# Side-chain choices in a minibinder for a PepSY domain-containing protein

A helix-borne tryptophan is the most distinctive residue of the binding site on this target, a PepSY domain-containing protein from Sphingobium. Strands and loops complete the surface, which a 69-residue minibinder covers with two helices.

Target sequence: MRFGMFMMTAAVCAATSVSSAALAVSDPLSFEKLERGYQWTGDTDSAKAALTQAIPPGTSFWTALDILKAAGAQCVGDIHDPSLAHCTYSERITINDYHPADAVWEVCIRLQDGSATSLVLDREVDER

Starting binder sequence: QHHLTRAQRRRLMRERLREIRRLLREVFKAARARAAEENGPAAGLTASEERQMREYAQSIIDQIIAEYQ

A model of the two together, with the target as the first chain:
Amino acid sequence: MRFGMFMMTAAVCAATSVSSAALAVSDPLSFEKLERGYQWTGDTDSAKAALTQAIPPGTSFWTALDILKAAGAQCVGDIHDPSLAHCTYSERITINDYHPADAVWEVCIRLQDGSATSLVLDREVDER
Amino acid sequence: QHHLTRAQRRRLMRERLREIRRLLREVFKAARARAAEENGPAAGLTASEERQMREYAQSIIDQIIAEYQ
């Protein structure tokens, strides 16, 4: 029963498992999925980790904006400081099963020396 | 502000656009310097990155123009 599978697993894993893991592609960043995760956990810790993984330190500013737009955000430059961008995602949610609200995610990105720096993620709820 | 003449609003808008264009030049200079470091001096920004820079700048400029209408 349990021990027979152990012997077969050891032989097969040596031959193939690294290739399968190496070919796996992480899901792209998605604010819709970040909102689903927040609905489950009640905090933004997983979302902050996902953001850092998708946009690691040293990522070019324009690549970071492309990633955030592909994740569902609309990004605009700050009209007072063009080195600052505001990327916003909004979706309708229901609080306590009956109250309509908007979940709003914002990432503020500062360009410094050509790189995206100071990525600050925030989530707010605008009740209707 | 809404009691300014049309000529005064246009003058303020032009001054604002002059300053924002100066700041945008600094942002784009930094982006090009980084691209040269990563991809070599001859490579520069990709066509996609150049388009994004233009769209980013235009979006800011359009917002400023809208403030003075």
């Amino acid at each position: 029963m349990r021990f027979g599978m152990f012997m077969m697993t050891a032989a097969v894993c040596a031959a193939t498992s690294v290739s399968s893991a190496a070919l796996a592609v992480s899901d792209p960043l998605s604010f819709e999925k970040l909102e689903r995760g927040y609905q489950w956990t009640g905090d933004t810790d997983s979302a902050k980790a996902a953001l850092t993984q998708a946009i690691p330190p040293g990522t070019s500013f324009w690549t970071a904006l492309d990633i955030l737009k592909a994740a569902g955000a609309q990004c605009v430059g700050d009209i007072h400081d063009p080195s600052l961008a505001h990327c916003t995602y909004s979706e309708r949610i229901t609080i306590n099963d009956y109250h309509p609200a908007d979940a709003v995610w914002e990432v503020c990105i500062r360009l410094q020396d050509g790189s995206a720096t100071s990525l600050v993620l925030d989530r707010e709820v605008d009740e209707r | 502000q809404h009691h300014l003449t049309r000529a005064q609003r246009r003058r303020l808008m032009r001054e604002r656009l002059r300053e924002i264009r100066r700041l945008l030049r600094e942002v784009f200079k930094a982006a090009r310097a980084r691209a040269a470091e990563e991809n070599g001096p001859a490579a520069g920004l990709t066509a996609s990155e150049e388009r994004q820079m233009r769209e980013y700048a235009q979006s800011i400029i359009d917002q400023i123009i809208a403030e003075y209408q």

All structures and effects on binding described here are computed predictions, not laboratory measurements.

At the start, the binder's first helix runs past target P82 toward D113, and its second stretches from target W62 to I79. Every variant edits the binder and is built on the running best, initially the starting design.

## The rim and the central tyrosine

With F to W at position 28 and R to N at position 34, the binder is predicted to hold the target less firmly. On the first helix, W28 loses the phenylalanine's contact with target W62. N34 trades hydrogen bonds to target S115 and the G58 backbone for one to the D113 backbone. Either edit could be responsible, and neither is kept.

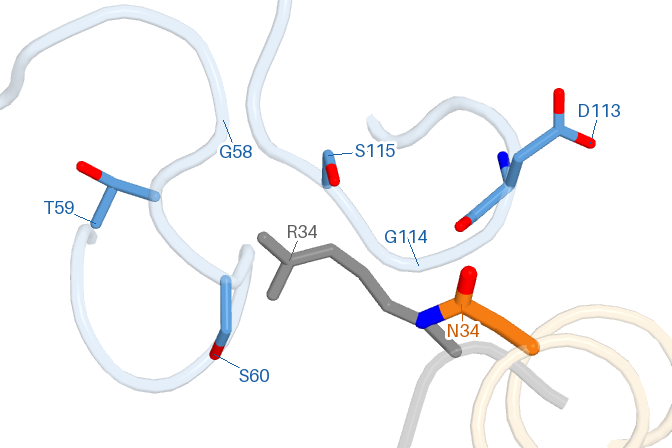
R to N at position 34, with the old side chain gray, the new one orange, and target residues, including G58, D113 and S115, blue. Each close-up shows one of several predicted models, with close polar atoms joined by dashes; a bond that most other predictions lack is treated as absent in the text.

Y to M at position 56 is annotated as sharply reducing predicted affinity. This second-helix tyrosine nestles against target F61, W62, L65, G77 and P82 and hydrogen-bonds to the backbone of P82 and L84. Methionine offers neither ring nor hydroxyl, which may be why the variant cannot be placed reliably.

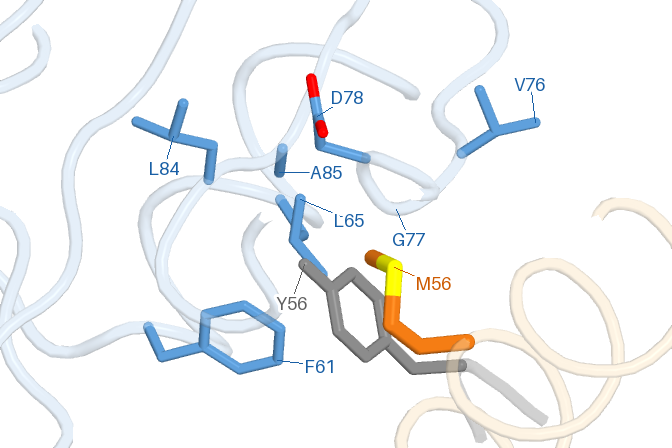
Y to M at position 56, near target F61, L65 and L84.

Modelling places R to Q at position 34 level with the running best. Glutamine rests against target D113 and gives up the arginine's hydrogen bonds, so those bonds appear dispensable. With no gain, R34 stays.

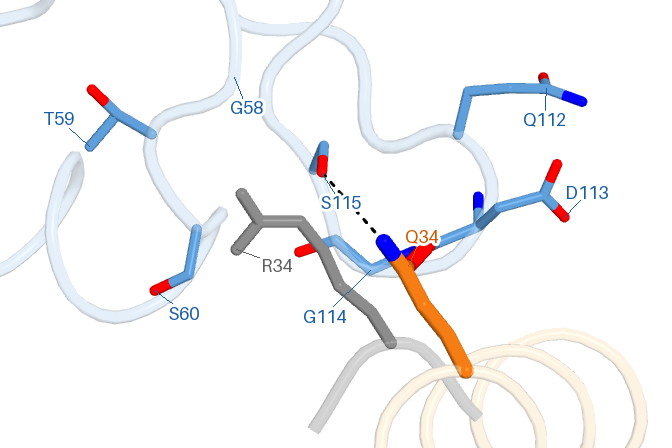
R to Q at position 34, near target G58, D113 and S115.

As long as Y to W at position 56 is included, the binder is expected to fall far short of the running best. No dependable binding arrangement emerges. Tryptophan is aromatic, but it is probably too bulky here and cannot reproduce the tyrosine's bonds to the target backbone.

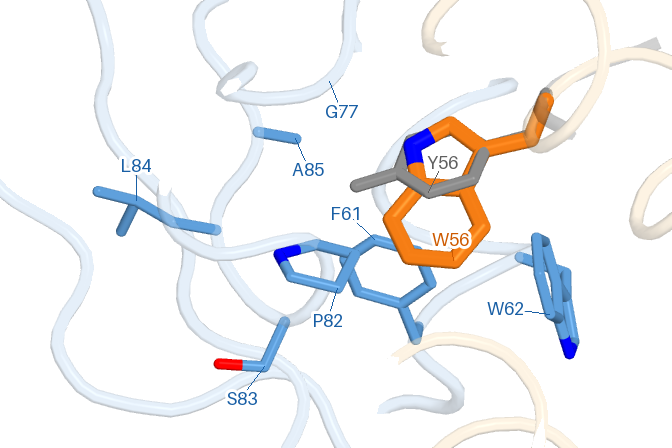
Y to W at position 56, near target F61, W62 and P82.

Pairing R to N at position 34 with Q to Y at position 52 gives weaker predicted binding than the running best. N34 again bonds to the backbone of target D113. On the second helix, Y52 still touches target W62 but loses the glutamine's hydrogen bond to D66. That loss may matter, although the two effects cannot be separated.

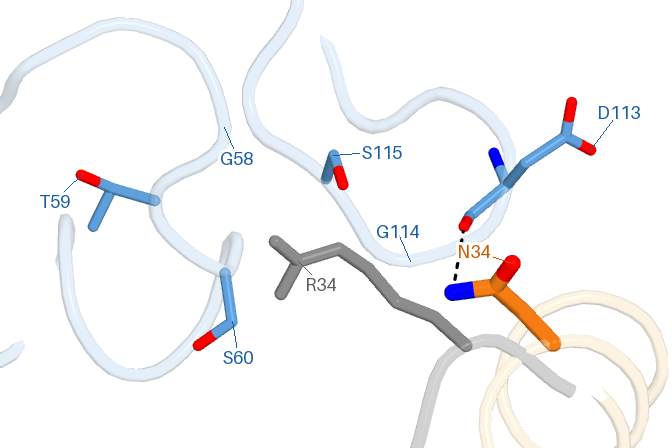
R to N at position 34, near target S60, D113 and G114.

## The packing faces of the helices

With L to Y at position 24 and A to Y at position 30, the modelled binder holds the target far less firmly. The original first-helix residues lie against target P82 and D113, respectively. Two large rings may crowd this face, but the variant yields no trustworthy complex to confirm it.

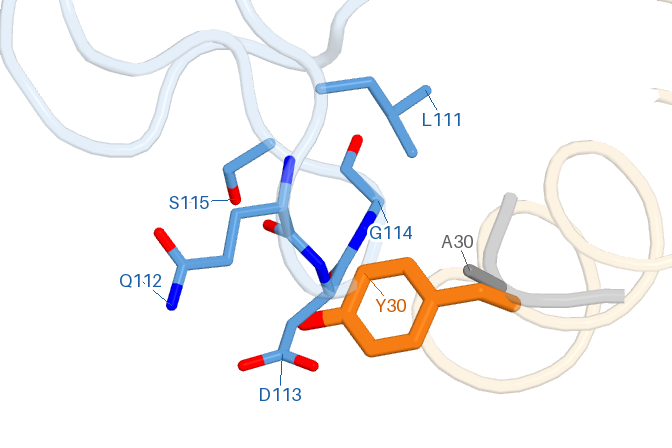
A to Y at position 30, overlaid on the earlier design's pose near target D113 and G114.

The prediction for M to W at position 53 with S to F at position 59 is a large loss of affinity. On the second helix, M53 meets target W62 and S59 only grazes target V76. The variant's placement is uncertain, and excess bulk at either position is a plausible cause.

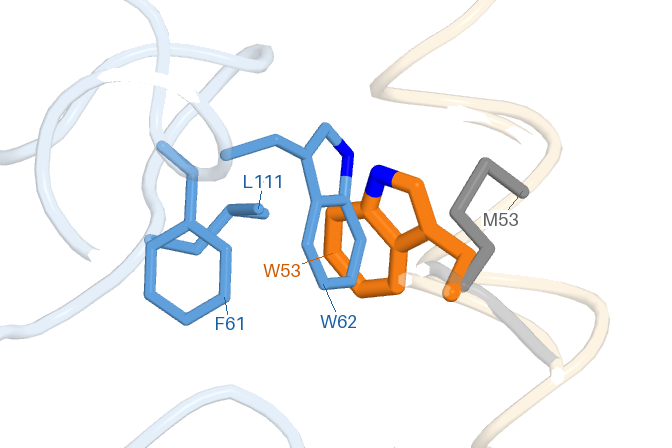
M to W at position 53, overlaid on the earlier design's pose near target F61, W62 and L111.

Computation places Y to F at position 56 below the running best. The ring still meets target F61 and G77, but the bonds to the P82 and L84 backbone vanish. New contacts elsewhere, including a bond from binder S59 to the target G77 backbone, do not compensate. The loss is smaller than with methionine or tryptophan, suggesting that ring shape and hydroxyl both contribute.

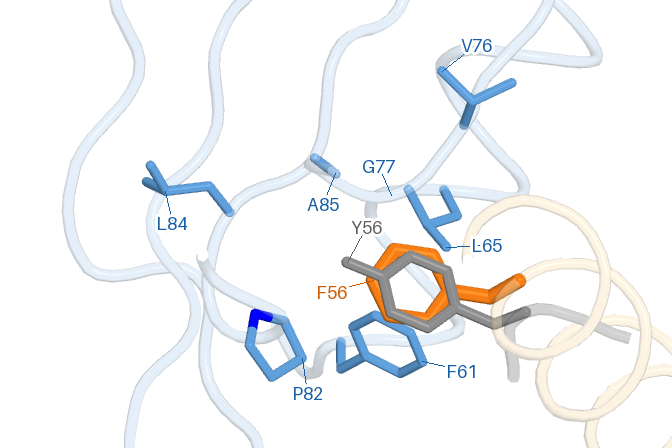
Y to F at position 56, near target F61, P82 and L84.

Carrying R to E at position 34 and I to E at position 60, the binder is expected to trail the running best badly, and it finds no convincing fit. Binder I60 normally covers target G77 and P82, where burying a charge is probably costly. E34 might also be repelled by target D113.

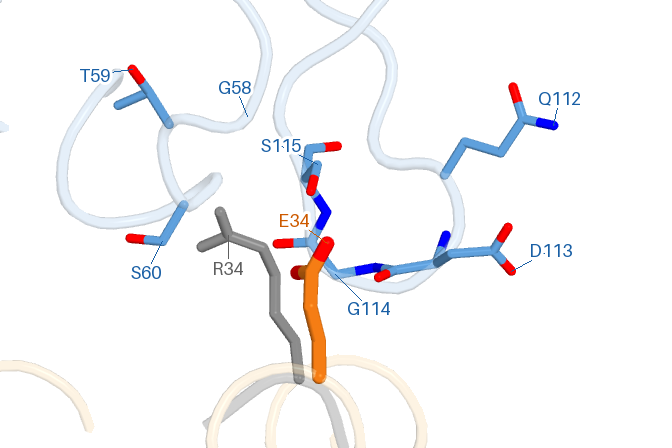
R to E at position 34, overlaid on the earlier design's pose near target G58, D113 and S115.

For I to K at position 64 versus the running best, the prediction is much weaker binding. The second-helix isoleucine sits against target I79, whereas lysine only brushes I79 and H80. Nonpolar packing seems important here.

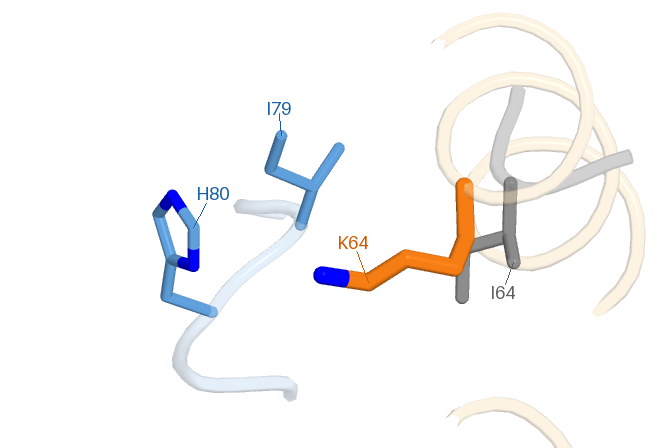
I to K at position 64, beside target I79 and H80.

With Y to R at position 56 and I to E at position 60, the binder has a far looser predicted hold and no reliable placement. Both original residues cover target G77 and P82, an uncharged patch that probably accepts charges poorly. The starting design remains the running best.

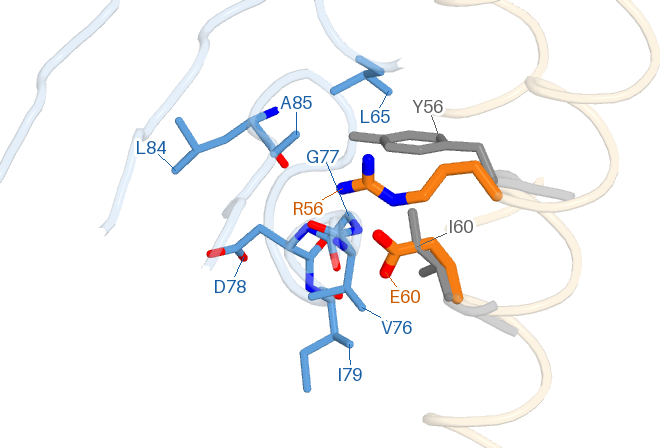
Y to R at position 56 and I to E at position 60, overlaid on the earlier design's pose near target L65, G77 and I79.

## Around target D113 and W62

A to G at position 30 is annotated as enhancing predicted affinity. Alanine presses on target D113, while glycine only skims D113 and G114. Removing the methyl group may let the helix settle more comfortably, though the contacts do not establish this. The edit is carried forward.

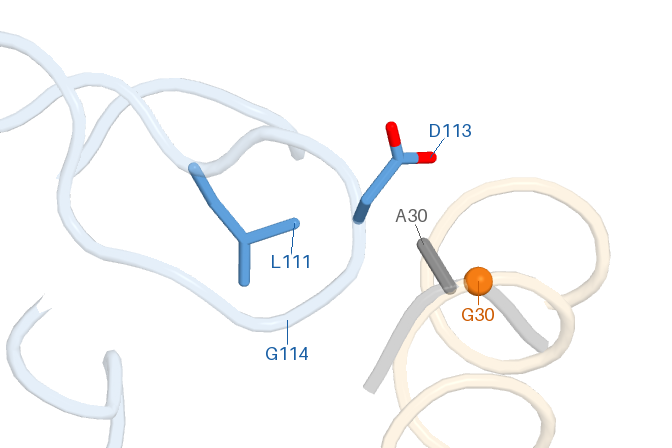
A to G at position 30, near target L111, D113 and G114.

Modelling places E to Q at position 49 above the running best, so it too is kept. Both side chains touch target W62 from the second helix, and a neutral amide may suit that ring better than a charge. Binder A31 gains contact with target F61, and its backbone now hydrogen-bonds to W62. Meanwhile, binder F28 and Y56 lose touch with W62, as does binder V27 with target L111.

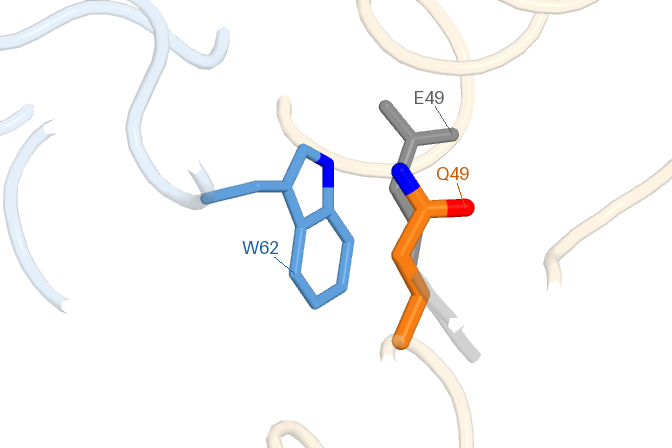
E to Q at position 49, beside target W62.

As long as A to F at position 31 and Q to E at position 49 are included, the binder is expected to underperform the running best. F31 reaches target L111 and G114 but loses the backbone bond to W62, which E49 now scarcely meets. Since the second edit reverses a favorable one, phenylalanine cannot be assigned the blame. Both are set aside.

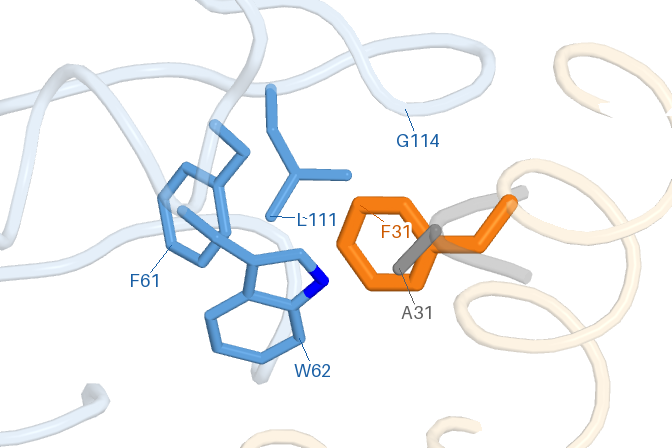
A to F at position 31, near target F61, W62, L111 and G114.

## The binder's ends and the target's I79 loop

For Q to E at position 8 versus the running best, predicted binding is about the same. Neither residue makes lasting contact with the target from this early part of the first helix, and Q8 stays.

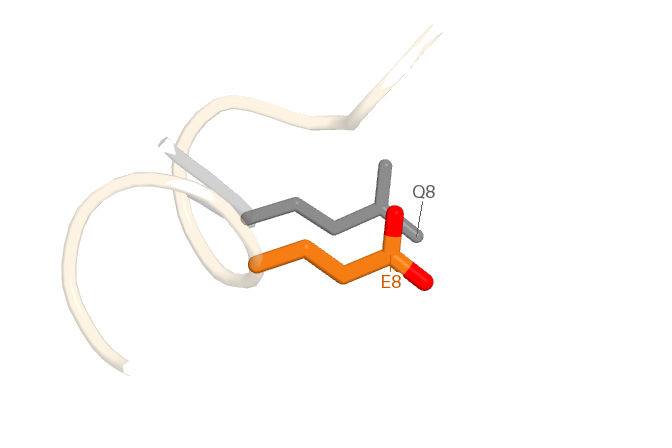
Q to E at position 8, with no target residue close enough to draw.

With R to H at position 16 and E to K at position 67, the binder is predicted to hold the target more firmly. H16 keeps the arginine's bond to the target I79 backbone, drops the one to H80, and adds packing against I79. K67 also leans on I79, which glutamate hardly reached. Binder S59 and Q63 gain bonds to the target G77 backbone. Enclosing the loop from both helices may explain the gain, and the edits go forward as a pair.

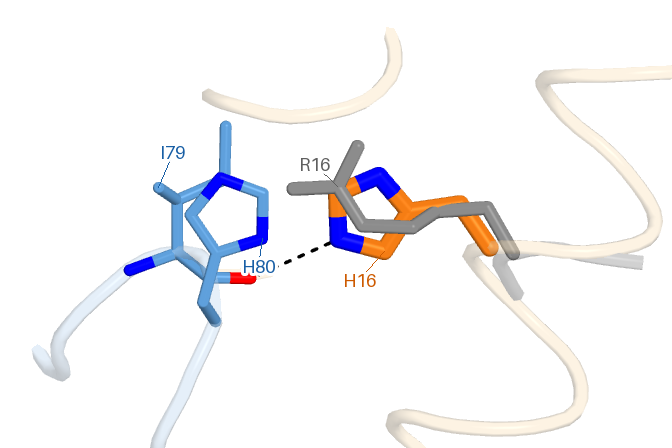
R to H at position 16, beside target I79 and H80.

I to V at position 64 is annotated as roughly neutral for predicted affinity. Valine preserves the contact with target I79, so a smaller branched, nonpolar residue appears sufficient. The running best retains I64.

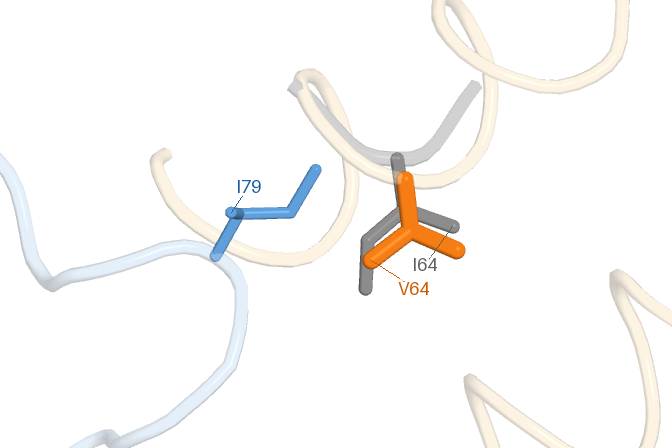
I to V at position 64, beside target I79.

Computation places M to I at position 53 with I to W at position 64 far below the running best. I53 still touches target W62, and W64 both contacts target I79 and bonds to its backbone. However, the binder shifts, parting its H16 from I79 and its Y56 from target L65. Tryptophan's bulk could drive the movement, but neither edit is tested alone.

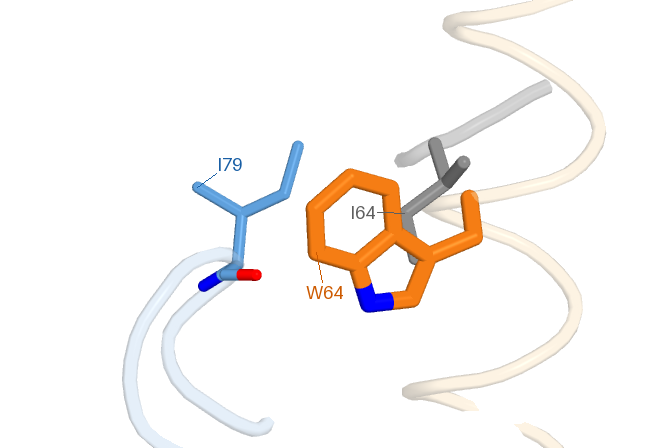
I to W at position 64, beside target I79.

## The whole interface

The overall best design carries R to H at position 16, A to G at position 30, E to Q at position 49 and E to K at position 67. Its predicted binding is far better than that of the start, and its interface is modelled with confidence.

Final binder sequence: QHHLTRAQRRRLMREHLREIRRLLREVFKGARARAAEENGPAAGLTASQERQMREYAQSIIDQIIAKYQ

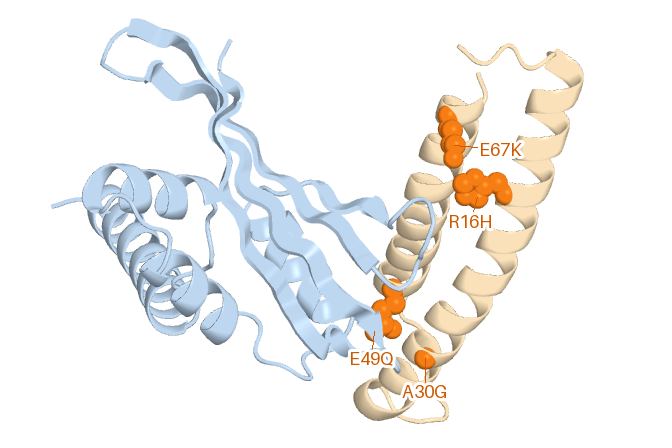
The final complex, with the target pale blue, the binder pale orange, and side chains that differ from the start as orange spheres.

The predictions favor a binder anchored by tyrosine at position 56, its ring against target F61 and L65 and its hydroxyl reaching the P82 and L84 backbone. They favor nonpolar cover for target P82 and I79, with isoleucine at position 60 and isoleucine or valine at 64, flanked by the binder's H16 and K67 together. Around target W62, the preferred binder has glutamine at 49 alongside A31, Q52 and M53. Glycine is favored over alanine at 30, while 34 accepts arginine or glutamine.

The clearest things to avoid are replacing Y56 and putting lysine at 64. Glutamate at 60 and larger aromatic residues along the packing faces also look unfavorable, although that evidence comes mostly from paired edits.